Q: A glycine in one of the target's helices catches my eye: it has no side chain, yet it is flanked by hydrophobic ones. The target is a winged helix DNA-binding domain-containing protein from Sulfolobaceae, and the design is a 67-residue minibinder.

The target sequence is MKCLEDEFKDFMDLVKSPVFSSSARVGILLVLLGVDKITFTDLLRSVDIPKSSLYVHLKVLEENQVITIKDVITLTRPRTIIQITPKGKEMVERYFSLFEAQMRKGDKSDSKGRDISFQT

The starting design is MSFSASDFRKALRLLKTIKNKRILLKLFRAFVNIGDDPPNMFFGIFKVMFSFLDELEADAEEEEEEQ

Modelled complex:
Amino acid sequence: MKCLEDEFKDFMDLVKSPVFSSSARVGILLVLLGVDKITFTDLLRSVDIPKSSLYVHLKVLEENQVITIKDVITLTRPRTIIQITPKGKEMVERYFSLFEAQMRKGDKSDSKGRDISFQT
Amino acid sequence: MSFSASDFRKALRLLKTIKNKRILLKLFRAFVNIGDDPPNMFFGIFKVMFSFLDELEADAEEEEEEQ
Repeated sequence: MKCLEDEFKDFMDLVKSPVFSSSARVGILLVLLGVDKITFTDLLRSVDIPKSSLYVHLKVLEENQVITIKDVITLTRPRTIIQITPKGKEMVERYFSLFEAQMRKGDKSDSKGRDISFQT
Repeated sequence: MSFSASDFRKALRLLKTIKNKRILLKLFRAFVNIGDDPPNMFFGIFKVMFSFLDELEADAEEEEEEQ
């Protein structure tokens, strides 16, 4: 078993996961990392995808416990509030840490002499 | 032009402190348009984050001045 695959394996595992296998879901989590919570309507109005497609993305994220989806009754209509969880914050930060690590290795500044270059 | 891993990390740090929903939703729209196939997704995310770095920096400076 080779240590040389640790970061690459971790990154590939995350990229293959339902959470990070879609650019839309990565984008949703980045928005939520900034604002903590947002309405479904704000997300939907910012893009040109079907409402059902956005909802499917959000359900995937909810099923993986990285967001919560709460329906709140307002004076005019129900509002759906999307909020990132602590697990979600941790996972998206880990994803981008591994993403950053891949950028360094593409820089070829690794000098270990083994083909792995992922040790820190 | 070289966008380094440290520039990427700076963009992520600024994203965590920004409260400007308008910029964040522009970022979301850009991400949706990247596509999901792994090679294009990786490079697309990189390019979108790079293209937003200047806007994120400018917004952070404005928020500090408003206080």

How do they fit together?

A: That glycine is target G27, and the binder's second helix lies across it. The first and third helices meet a hydrophobic surface around target F96, F99 and M103. The structures and binding effects may be plausible, but all are computed, not measured.

Q: With that as the working design, what does K19→L do?

A: It is predicted to destabilize the complex, so it is dropped. In this binder loop, lysine and leucine alike only graze target G34. Binder A5 loses contact with target M103, but nothing at the substituted position clearly explains the result.

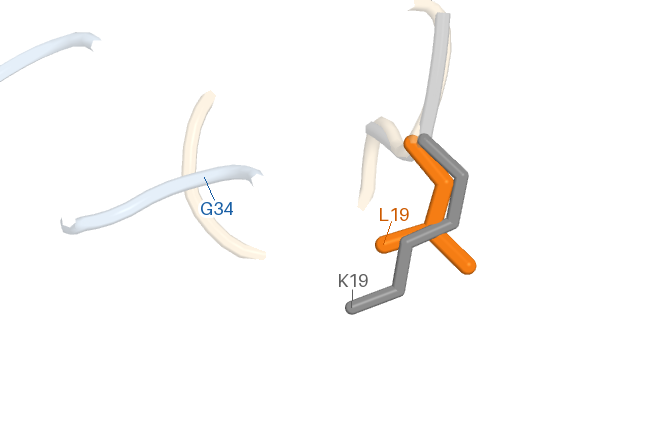
K19→L is shown beside target G34, with the old side chain gray, the new one orange and the target's residues blue. Each close-up shows one of several predicted models, with close polar atoms joined by dashes; a bond that most other predictions lack is treated as absent in the text.

Q: What about L15→K in the first helix?

A: Predicted affinity is lower, and leucine stays. It rests against target L30, whereas lysine reaches to target F96 instead. The likely cost is that of placing a charge among hydrophobic side chains with no partner to balance it.

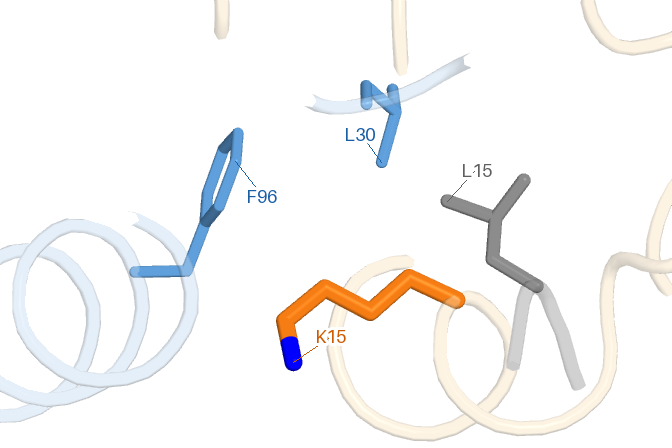
L15→K is shown with target L30 and F96.

Q: How does a mutant with F31→W and M41→P fare?

A: The pair is predicted to destabilize the complex and is discarded. In the second helix, tryptophan still meets target G27 and L30, but loses V26 and the backbone hydrogen bond to S23. In the third, proline gives up target S21. Either the larger ring or proline's constrained backbone could be responsible.

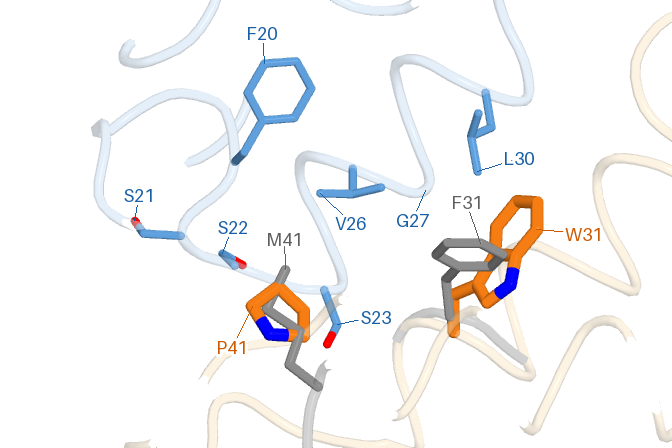
F31→W and M41→P are shown with target S21, S22, S23, V26, G27 and L30.

Q: And F28→L with M41→Q?

A: Predicted affinity is about the same, so the working design stands. Binder F28 covers target G27, I28, V31, L43 and V47, and the smaller leucine no longer reaches L43. Glutamine trades methionine's contacts with target S21, S22 and S23 for a hydrogen bond to the backbone of target F20.

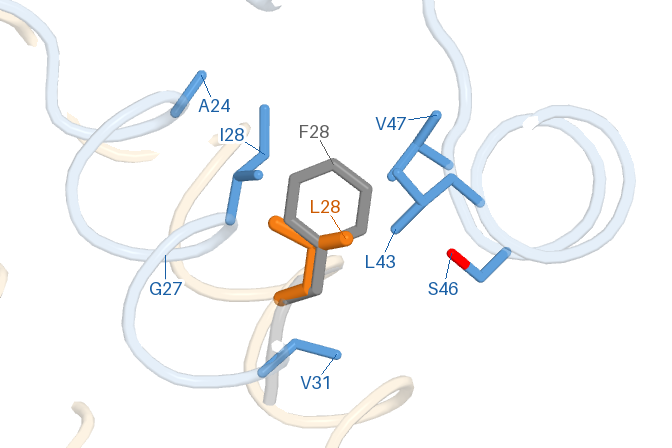
F28→L is shown among target G27, I28, V31, L43 and V47.

Q: What happens with F31→I alone?

A: There is little change in predicted affinity, and phenylalanine is retained. Isoleucine loses target V26 and L30 but stays against G27 and, unlike tryptophan, preserves the backbone hydrogen bond to S23. An aromatic ring appears to be optional here.

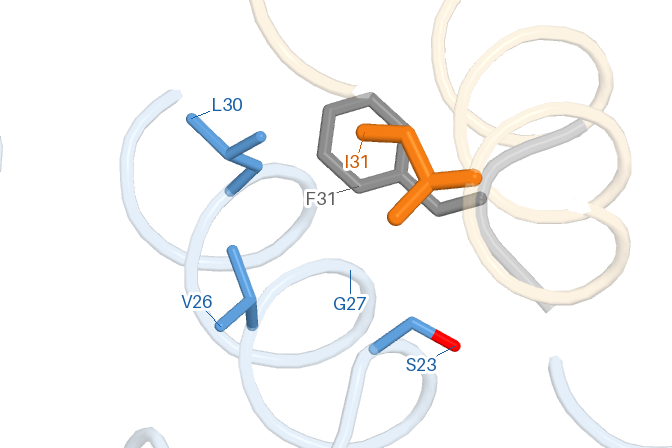
F31→I is shown with target S23, V26, G27 and L30.

Q: In the third helix, what does F46→I do?

A: It is predicted to stabilize the complex and joins the working design. Both side chains touch target F99 and M103. Elsewhere, binder A5 gains target R104, while binder R29 loses its hydrogen bond to the backbone of target S46. Isoleucine may fit this hydrophobic surface more comfortably than the ring, though the contacts do not settle why.

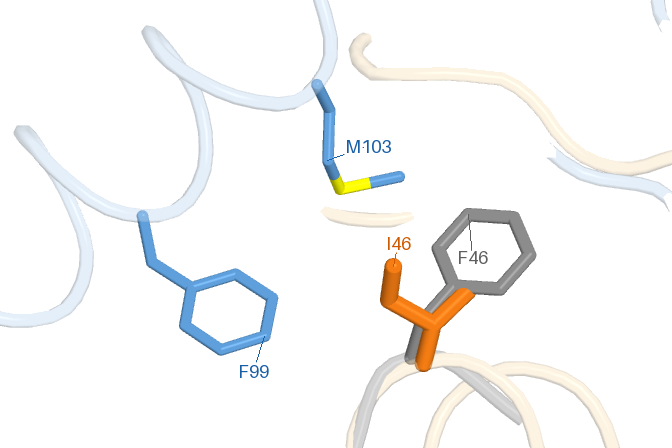
F46→I is shown with target F99 and M103.

Q: What comes of L12→F together with L15→V?

A: Predicted affinity is higher, and both are carried forward. Binder L12 touches only target F96, but phenylalanine also reaches L30, L33, V92 and E93, spanning two target helices. Valine maintains the contact with target L30, and binder M49 picks up target F96. The ring plausibly fills hydrophobic space that leucine leaves open, although this mutant cannot divide the credit between the substitutions.

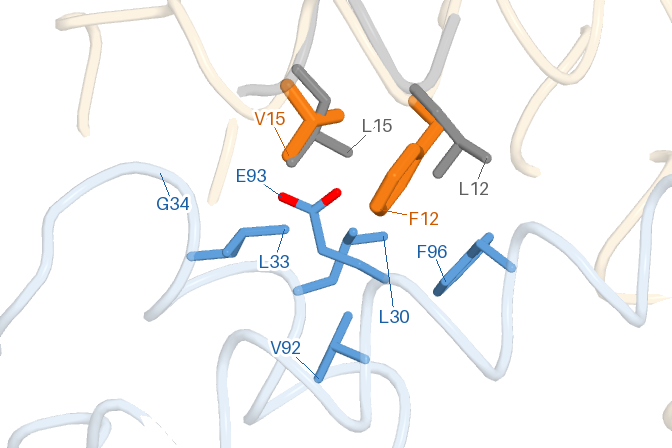
L12→F and L15→V are shown with target L30, L33, V92, E93 and F96.

Q: How about F3→V and K47→L?

A: They leave predicted affinity essentially unchanged, and neither is adopted. Binder position 3 is in a loop and 47 is in the third helix. Neither has a lasting contact with the target before or after, which probably accounts for the indifference.

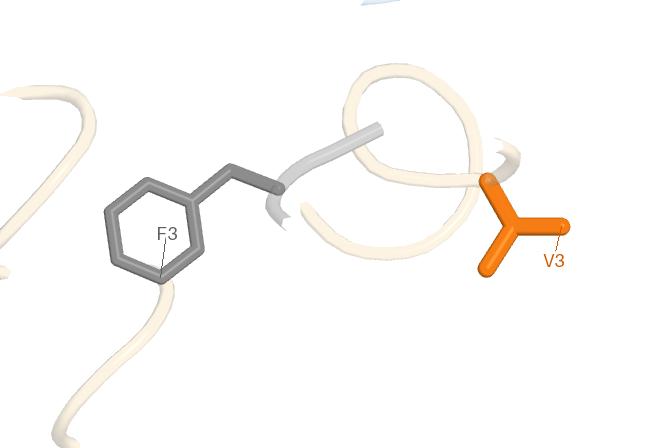
F3→V is shown with the old binder laid onto the new pose and no target residue near enough to draw.

Q: Suppose I23→L, R29→K and M41→Q come together.

A: Predicted affinity stays about level, and the working design is unchanged. In the second helix, position 23 makes no steady contact either way, and lysine only skims target S46, where arginine rests against it. Glutamine again bonds to the backbone of target F20. The backbone hydrogen bond to target S23 passes from binder F31 to G35, so gains and losses may offset each other.

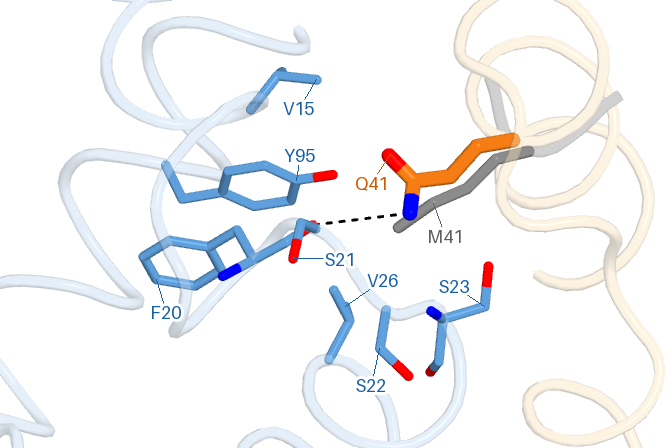
M41→Q is shown with target F20, S21, S22 and S23.

Q: What does the charge reversal K21→E do?

A: It makes no appreciable difference to predicted affinity, and lysine remains. Binder K21, in the second helix, forms a salt bridge with target D42, while glutamate puts a like charge nearby. Both touch target V35 and I38. The salt bridge seems to contribute little, perhaps because water screens the charges.

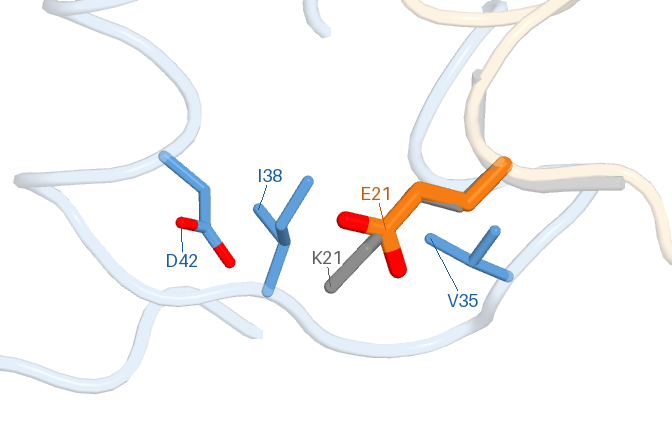
K21→E is shown with target V35, I38 and D42.

Q: And the mutant with L27→I, R29→K and G35→P?

A: It is predicted to stabilize the complex and becomes the working design. The contacts offer only a partial explanation: position 27 eases away from target L30, position 29 from S46, and position 35 from S23. However, neighboring binder I34 gains a backbone hydrogen bond to target S23. Replacing flexible glycine with proline might hold that loop in a suitable shape, but no substitution here is isolated.

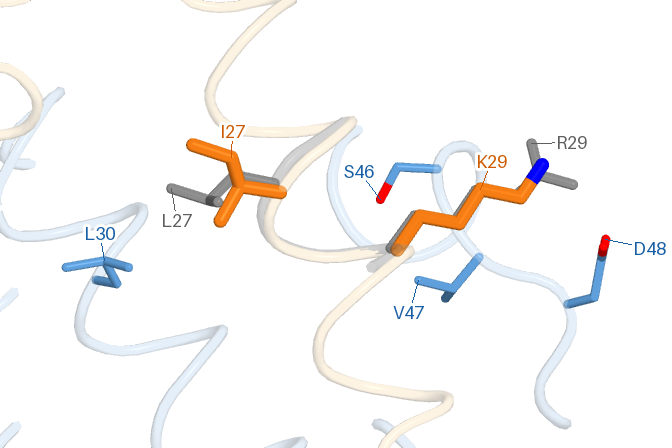
L27→I and R29→K are shown with target L30, S46, V47 and D48.

Q: What does M41→Q do by itself?

A: Predicted affinity is about the same, so methionine stays. Contact with target S21 through S23 again gives way to a hydrogen bond with the backbone of F20. This polar target loop apparently accepts either a flexible nonpolar side chain or a hydrogen-bonding one.

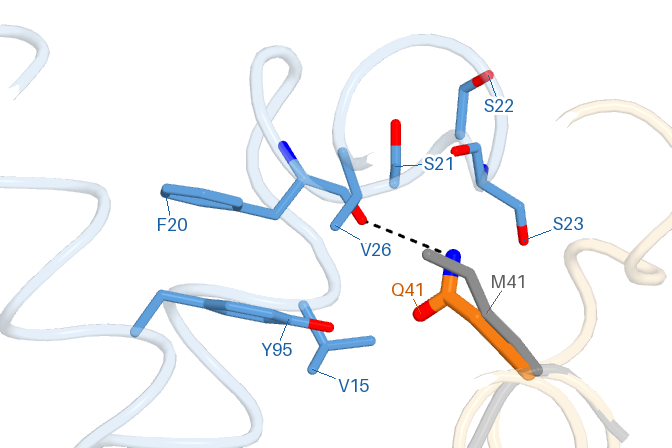
M41→Q is shown beside target F20, S21, S22 and S23.

Q: What about F28→L with M41→Q on the present working design?

A: Predicted affinity is far lower, and the mutant is rejected. The binder shifts its pose, and neither new residue keeps a steady hold on the target. Since M41→Q alone is tolerated here, the loss of the ring over target G27 is the likely cause, alone or in combination with glutamine. The same pair is neutral in the starting design, so its effect depends on the rest of the binder, for reasons the contacts do not reveal.

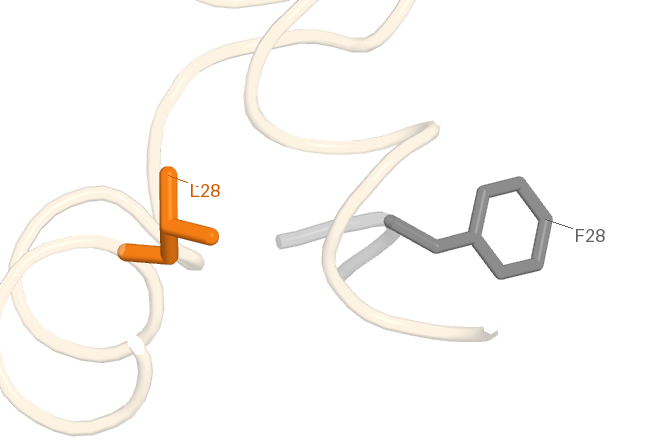
F28→L is shown with the old binder overlaid on the new pose and no target residue close enough to draw.

Q: How do F28→Y and F43→R fare?

A: Together they are predicted to destabilize the complex, so neither is kept. Tyrosine retains phenylalanine's contacts, adds target S46 and forms a hydrogen bond to the backbone of target L43. Binder position 43, in the third helix, has no steady contact either way. Burying a hydroxyl may cost more than its bond repays, or arginine may disturb the binder itself.

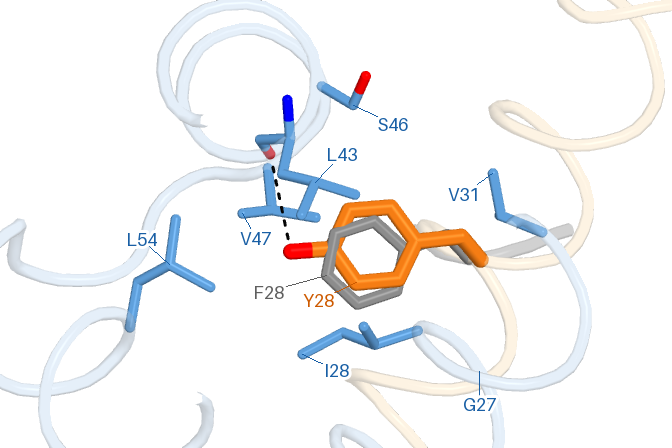
F28→Y is shown among target G27, I28, V31, L43, S46 and V47.

Q: What is the outcome for F3→L, M41→Q and F52→M?

A: This mutant has lower predicted affinity and is set aside. Binder F3 now lies against target F118, whereas leucine meets M103 instead. Glutamine bonds to target S23 this time, and binder position 52 stays off the interface. As M41→Q alone is neutral, suspicion falls on the loss of one or both phenylalanines, or on the combination.

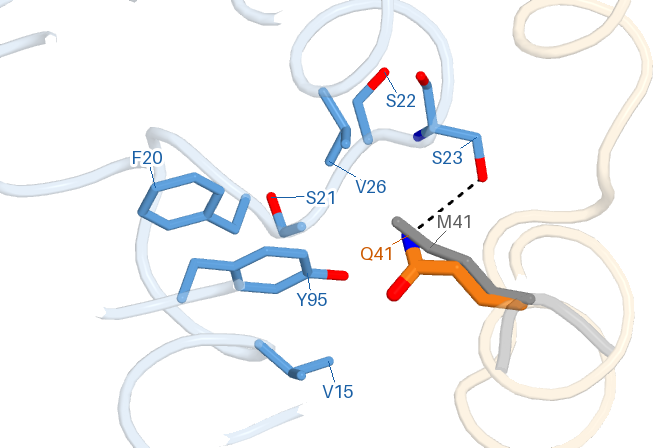
M41→Q is shown near target F20, S21, S22 and S23.

Q: What does F12→H do?

A: Predicted affinity is lower, so phenylalanine stays. Histidine keeps only target F96, letting go of L30, L33, V92 and E93. Leucine has the same limited reach, which suggests that this spot suits a side chain that is both large and hydrophobic.

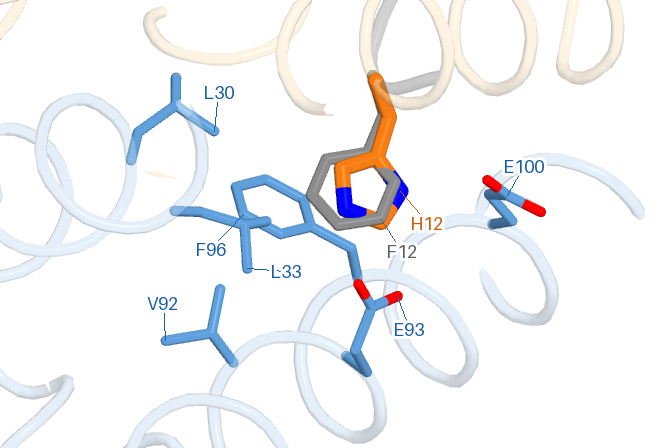
F12→H is shown with target L30, L33, V92, E93 and F96.

Q: And K21→E, I46→A and E63→A?

A: Predicted affinity hardly moves, and the working design stands. Where lysine now only brushes target V35, glutamate settles against V35 and I38, though near the like charge of D42. Alanine at binder position 46 keeps target F99 but loses M103, and position 63 makes no steady contact. Bulk at 46 may be dispensable, unless the other substitutions mask a cost.

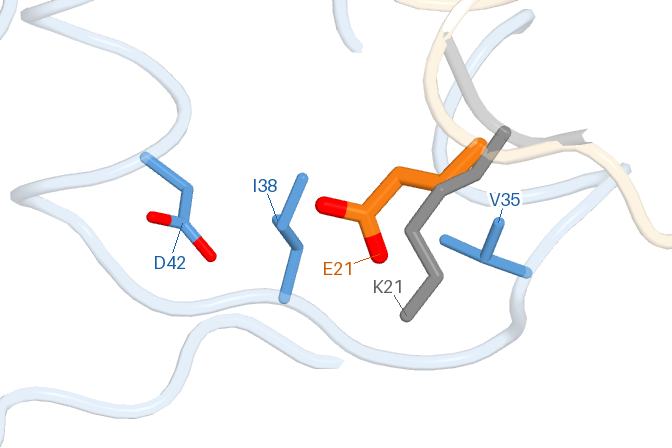
K21→E is shown beside target V35, I38 and D42.

Q: Which design comes out best overall?

A: The one carrying L12→F, L15→V, L27→I, R29→K, G35→P and F46→I. Its predicted affinity is far higher than that of the starting design, and its interface is modelled with confidence.

Its sequence is MSFSASDFRKAFRLVKTIKNKRILLKIFKAFVNIPDDPPNMFFGIIKVMFSFLDELEADAEEEEEEQ

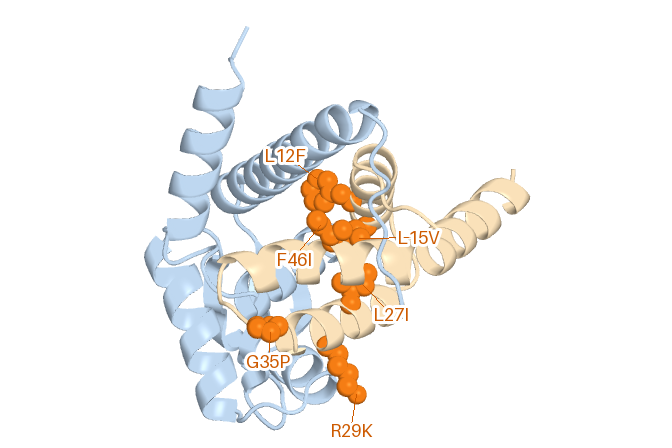
The whole final complex is shown with the target pale blue, the binder pale orange and the side chains that differ from the start as orange spheres.

Q: So what does this target want from a binder?

A: The predictions favor phenylalanine at binder position 12, bridging target L30 and F96, and at 28, covering target G27 and its hydrophobic neighbors. Around these they favor nonpolar side chains: valine at 15 against target L30, phenylalanine or isoleucine at 31, and isoleucine over phenylalanine at 46. Binder F8, F42, I45 and M49 help cover the surface around target F96 and F99.

At the polar edge, the favored design hydrogen-bonds to target S23 through binder F31, I34 and D36, with proline at 35. Binder position 41 accepts methionine or glutamine, and 21 tolerates either charge.

The predictions argue against lysine at 15, histidine at 12 and leucine at 19. Less directly, because these come with other substitutions, they disfavor leucine or tyrosine at 28, tryptophan at 31 paired with proline at 41, and replacing F3 and F52 together.